Substitutions in a minibinder against limonene-1,2-epoxide hydrolase

The target was limonene-1,2-epoxide hydrolase from Actinomycetota.

Target sequence: MNAESVVNQFFTAVERINIDEAVTYLADDVSYENMPVQPVRGKDEVRNLMSAFLAASTEVEWRVLRQHYVDNVVFNERLDRFKMNGGWLELPVAGVFEINEAGKISLWRDYFDMGTYMDQLTSLMQGE

Starting binder sequence: MTLLELLAEYFPDEDPAVLEEAAREAIEYARERGVDLDPDNIGDQLSMAALLLPEVRARRAARQ

Predicted structure:
Amino acid sequence: MNAESVVNQFFTAVERINIDEAVTYLADDVSYENMPVQPVRGKDEVRNLMSAFLAASTEVEWRVLRQHYVDNVVFNERLDRFKMNGGWLELPVAGVFEINEAGKISLWRDYFDMGTYMDQLTSLMQGE
Amino acid sequence: MTLLELLAEYFPDEDPAVLEEAAREAIEYARERGVDLDPDNIGDQLSMAALLLPEVRARRAARQ
Repeated sequence: MNAESVVNQFFTAVERINIDEAVTYLADDVSYENMPVQPVRGKDEVRNLMSAFLAASTEVEWRVLRQHYVDNVVFNERLDRFKMNGGWLELPVAGVFEINEAGKISLWRDYFDMGTYMDQLTSLMQGE
Repeated sequence: MTLLELLAEYFPDEDPAVLEEAAREAIEYARERGVDLDPDNIGDQLSMAALLLPEVRARRAARQ
């Protein structure tokens, strides 16, 4: 299974909001890096973050705009879309993934604008 | 249920002080922009607090 296929299956599980399946693609010692914030390490902590993060979402579409890989490293550009109670949140993301020798994601690094994300969340909180 | 109580359900092993600070920052961010916490937006507040959590943890660790 090539590195790209592992990432694609991970995204499919996330889009199903199936956290139990999604974490099966992560290494036990995965490094999850949401730039510009500090890294999170370990599959159990990533599970907790994903669970909290998706708790309010009823639909998820991580739309891959382009994706390439070299050896065990996958690069993609996405529009991550989340259907929340107040509407859709849409976040542009650039991602870098590393797949280890066991075929698991050992690095999940997303680059995005934090202010954009927080401002969209705030807008969705406004009930009118 | 408060935002802090909800965060504690999702992060049972996290330092309560970290959870409290993350919740406070999420609530203040929205409040500064005219949005108060209510039952209809607590899920969005949870998402924001979870987003802030790793930075809050690192910031507090650096102050020790």

All structures and outcomes below were computed from models of the binding interface, and none was measured.

Design 1. L52T, in the binder's third helix, was predicted to impair binding. Leu52 had rested against the target's Met118, which the shorter, more polar threonine hardly reached. A few contacts shifted elsewhere, but the likeliest cost was the loss of hydrophobic cover for that methionine. The starting binder remained the parent sequence.

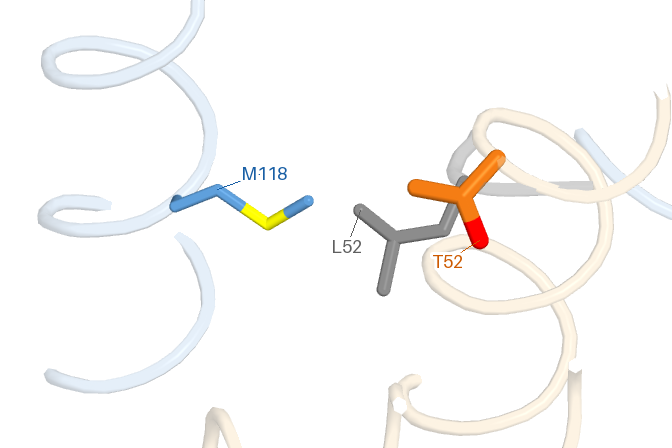
L52T beside target Met118, with the old side chain in gray, the new one in orange and the target's residues in blue. These views use one predicted model apiece and draw its polar contacts as dashes; the description keeps to bonds found in a majority of the models.

Design 2. L51M, also in helix 3, was predicted to improve binding. Like the leucine, Met51 lay against target Phe53, Phe112, Met114 and Tyr117, while binder Asp44 picked up a contact with target Leu121. The unchanged partners at position 51 left the gain largely unexplained, although a flexible, unbranched side chain may have fitted better among the aromatic rings. This design became the parent sequence.

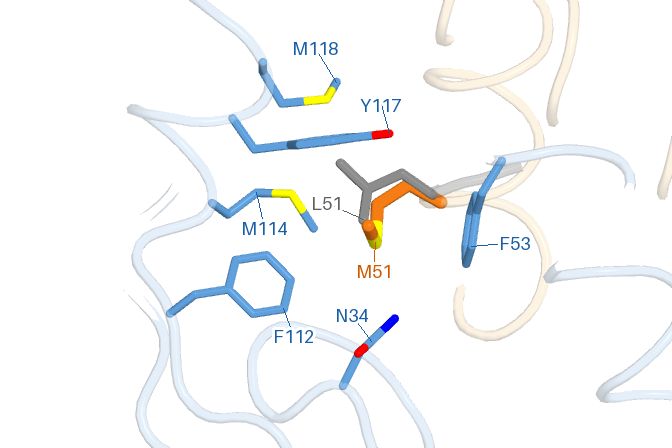
L51M among target Asn34, Phe53, Phe112, Met114, Tyr117 and Met118.

Design 3. With Y29H in helix 2, predicted binding was impaired. Histidine kept the tyrosine's packing against target Met118, but its hydrogen bond went to target Thr122 instead of Asp119. Binder Ser47 gained a backbone hydrogen bond to target Tyr117, and binder Asn41 came away from target Met125. Tyrosine's longer reach to the carboxylate may have mattered, and Tyr29 was kept.

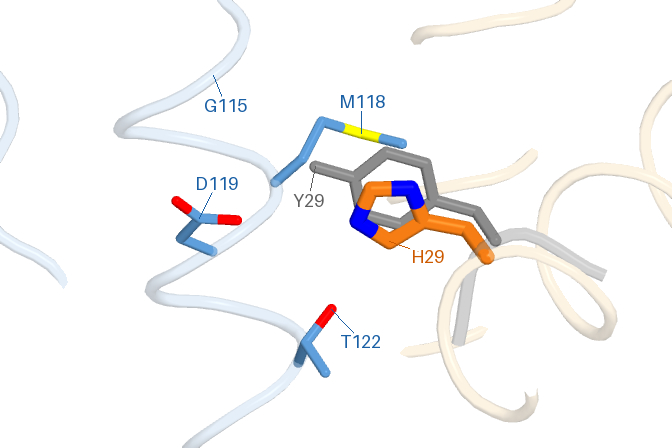
Y29H with target Gly115, Met118, Asp119 and Thr122.

Design 4. A30W, L46G and E55D together were predicted to impair binding severely. In the parent sequence, Ala30 in helix 2 had grazed target Thr122 and Met125. In helix 3, Leu46 had packed against target Ala52, and Glu55 had brushed target Val37 and Gln38. The variant could not be placed reliably on the target. A crowding tryptophan or a helix-loosening glycine could have been responsible, but neither was isolated, and the set was dropped.

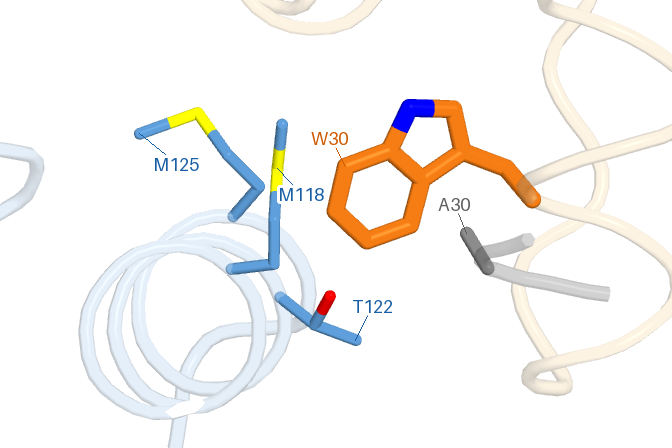
A30W near target Met118, Thr122 and Met125.

Design 5. R33I, in helix 2, greatly impaired predicted binding. Arg33 had formed a salt bridge with target Asp119 and leaned on target Thr122. With isoleucine, no dependable binding arrangement emerged, so new contacts could not be read. A short, branched hydrocarbon cannot pair with a carboxylate, which plausibly contributed. Arg33 stayed.

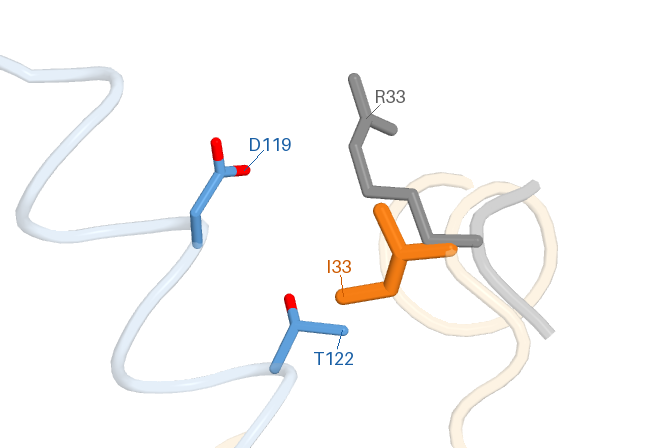
R33I laid onto the parent sequence's pose, with target Asp119 and Thr122.

Design 6. R33K left predicted binding about the same. Lysine reproduced both the salt bridge to target Asp119 and the packing against Thr122, and binder Ser47 added a backbone hydrogen bond to target Tyr117. Set beside the isoleucine result, this suggested that a long, positively charged side chain was what suited the position. The parent sequence kept its arginine.

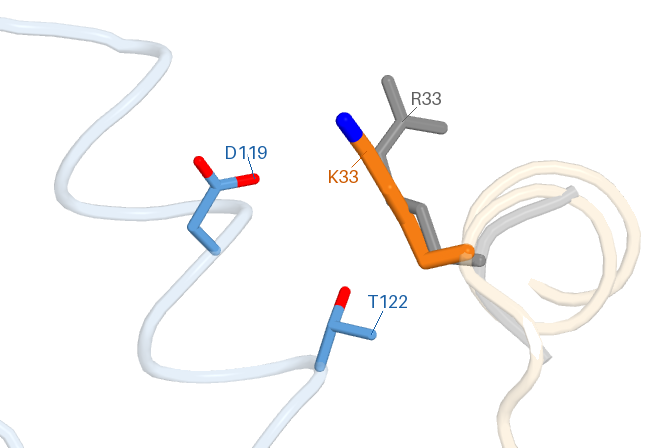
R33K beside target Asp119 and Thr122.

Design 7. D44M, in helix 3, improved predicted binding. Asp44 had held a charge against the target's nonpolar Leu121 and Met125. Methionine retained those partners and extended to target Met84, Asn85 and Leu124, while binder Tyr29 gained packing against target Thr122. Filling this mostly hydrophobic patch without the cost of stripping water from a carboxylate probably explained the gain. D44M joined L51M in the parent sequence.

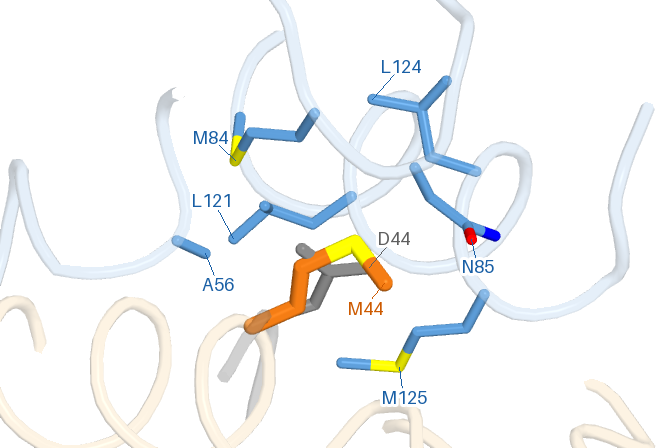
D44M among target Ala56, Met84, Asn85, Leu121, Leu124 and Met125.

Design 8. The combination of Y10F, G34N and L37N was predicted to impair binding. In helix 1, Phe10 still met target Ser51 and Ala52 but lost the tyrosine's contact with Ala55. In the binder's loop, Asn34 only skimmed target Gln126, as glycine had, and Asn37 gave up leucine's faint touch on target Met125. Binder Asn41 gained a hydrogen bond to the Met125 backbone, whereas binder Tyr29 left target Thr122. The cost could not be assigned to any one substitution, and none was kept.

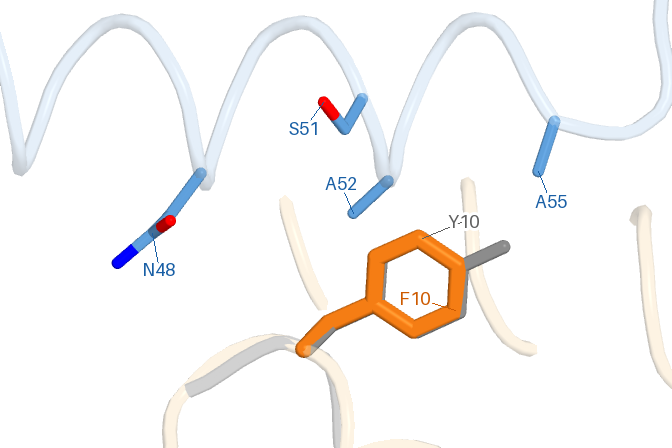
Y10F with target Asn48, Ser51, Ala52 and Ala55.

Design 9. N41K, M44G and L46V, all in helix 3, impaired predicted binding by a wide margin. Lys41 lost the asparagine's contact with target Met125, while Val46 still met target Ala52. Gly44 made only glancing contact with target Ala56, Leu121 and Met125, vacating the patch that methionine had filled. Given design 7, that gap was the leading suspect, though the other substitutions may have contributed. The parent sequence was unchanged.

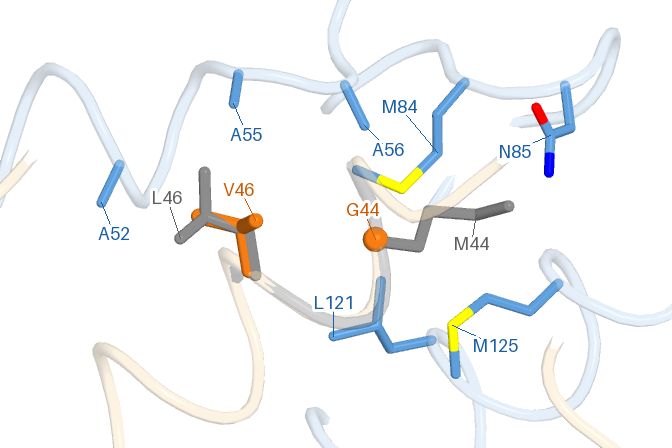
M44G and L46V with target Ala52, Ala55, Ala56, Met84, Asn85, Leu121 and Met125.

Design 10. V35M, in the loop after helix 2, was predicted to impair binding. Valine had nestled against target Thr122, Met125 and Gln126, and methionine kept the latter pair but lost Thr122. A new contact between binder Met51 and target Met118 did not compensate. The compact, branched valine apparently fitted this stretch of target helix better and was retained.

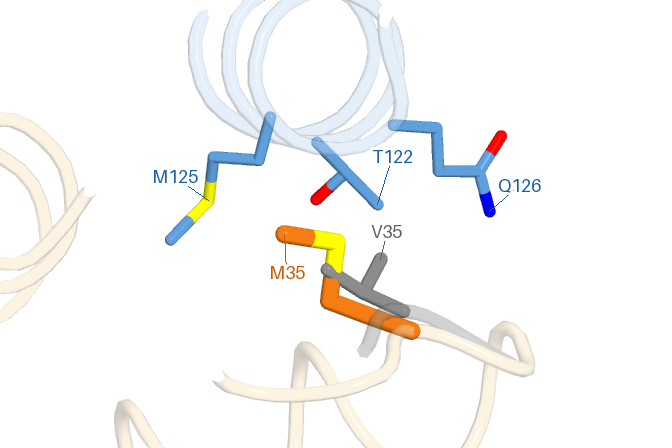
V35M against target Thr122, Met125 and Gln126.

Design 11. For Y10T, M44F and S47A, the prediction was impaired binding. Thr10 lost the tyrosine's packing along target Ser51, Ala52 and Ala55, only brushing Asn48 and Ala52. Ala47 lacked the hydroxyl that had hydrogen bonded to the backbone of target Ala52 and Phe53. Phe44 kept all of methionine's partners and added target Ala56. The contacts thus pointed toward binder positions 10 and 47, but phenylalanine's own effect remained unknown. The set was discarded.

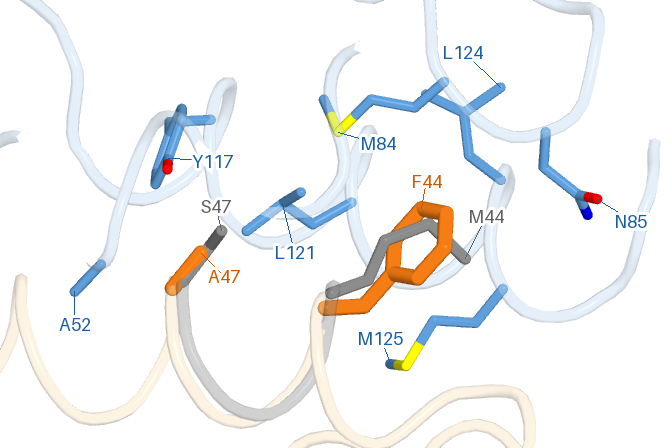
M44F and S47A with target Ala52, Met84, Asn85, Tyr117, Leu121, Leu124 and Met125.

Design 12. N41W, M48T and P54S, along helix 3, were predicted to impair binding greatly. Trp41 spread over target Asn85 and Met125 and hydrogen bonded to the latter's backbone. Thr48 kept target Met118 but lost Leu121 and Met125, and Ser54 traded proline's contact with target Val40 for a hydrogen bond to the Gln38 backbone. Binder Ser47 switched its hydrogen bond from target Phe53 to Tyr117, and binder Leu52 left target Met118. The new polar contacts seemingly could not repay the combined loss of hydrophobic packing, and the parent sequence stood.

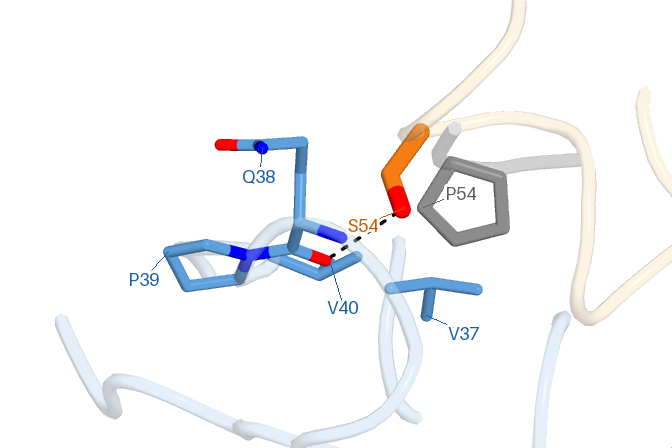
P54S beside target Val37, Gln38, Pro39 and Val40.

Design 13. V35N impaired predicted binding. Asparagine still lay against target Met125 and Gln126, but replaced valine's packing on Thr122 with a hydrogen bond to its backbone. Binder Asn41 also bonded to the target's Met125 backbone. Both replacements tried at position 35 had lost the packing against Thr122, suggesting that this close fit was worth more than the added bonds. Val35 stayed.

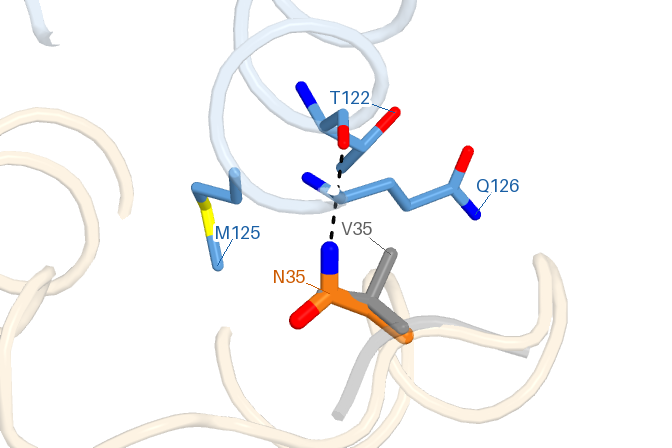
V35N against target Thr122, Met125 and Gln126.

Design 14. R33I, now made in the parent sequence carrying Met44, was predicted to impair binding severely. Arginine's salt bridge to target Asp119 and backbone hydrogen bond to Gln126 disappeared. The binder sat differently on the target, with Ile33 touching target Asn48 and making a backbone hydrogen bond to it. With designs 5 and 6, this implied that a positive charge here helped orient the binder. The substitution was dropped.

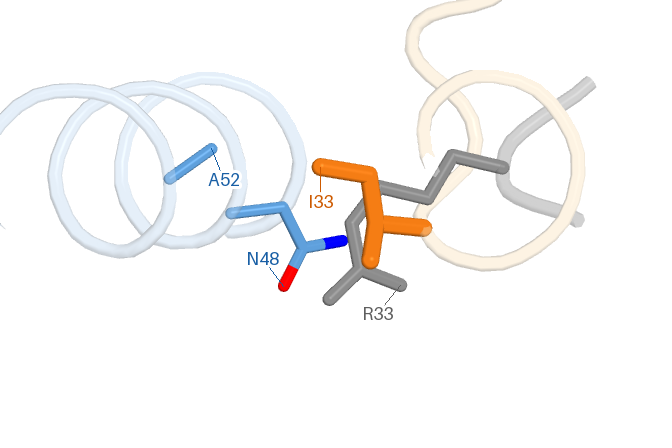
R33I with the old binder laid onto the new pose, showing target Asn48 and Ala52.

Design 15. N41K, Q45L and E55D, all in helix 3, were predicted to improve binding. Lys41 and Leu45 packed against target Met125 as their predecessors had, with leucine offering a more hydrophobic surface. Asp55 kept the contact with target Val37 and added a hydrogen bond to the Gln38 backbone, and binder Ser47 gained a backbone hydrogen bond to target Tyr117. No substitution could be credited alone. N41K and E55D had each appeared in a much poorer design, showing how little a combination reveals about its members. All three entered the parent sequence.

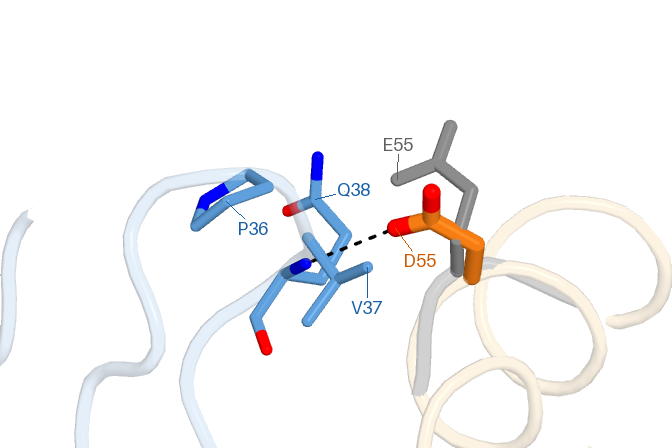
E55D beside target Pro36, Val37 and Gln38.

Design 16. A58H, late in helix 3, made no appreciable difference to predicted binding. Histidine met target Gln38 just as alanine had, and binder Met48 regained contact with target Met125. The larger side chain found no new partner, suggesting a tolerant position at the edge of the interface. Ala58 was kept.

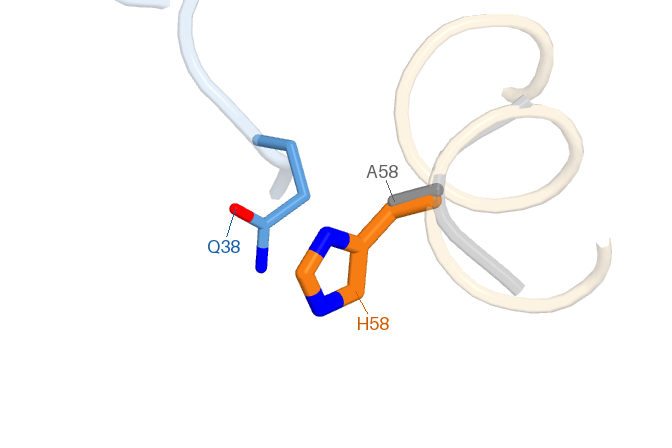
A58H beside target Gln38.

The best overall was design 15, which carried N41K, D44M, Q45L, L51M and E55D. Its interface was modelled with confidence, and it was predicted to bind far better than the starting binder.

Final binder sequence: MTLLELLAEYFPDEDPAVLEEAAREAIEYARERGVDLDPDKIGMLLSMAAMLLPDVRARRAARQ

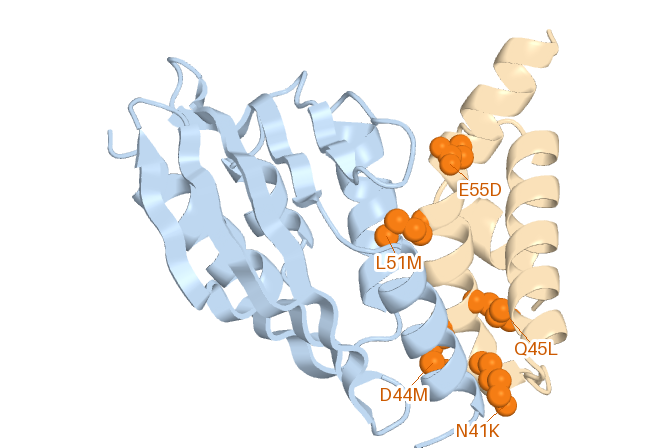
The whole final complex, with the target in pale blue, the binder in pale orange and side chains that differ from the start as orange spheres.

The predictions favored a binder whose third helix presented a hydrophobic face to the target. The clearest preferences were for methionine at binder position 51, among target Phe53, Phe112, Met114 and Tyr117, and at position 44, reaching target Met84, Leu121, Leu124 and Met125. Binder Leu52 suited target Met118. Support for binder Met48 and Leu45, and for Tyr10, Lys41, Ser47 and Asp55, came only from combined substitutions.

Around that face, the models favored compact Val35 against target Thr122, Tyr29 hydrogen bonded to target Asp119, and arginine or lysine at binder position 33, although the salt bridge from that position was absent in the final model. They disfavored isoleucine at 33 and longer or polar replacements at 35, as well as combinations that put glycine in helix 3 or gave up hydrophobic packing for extra hydrogen bonds.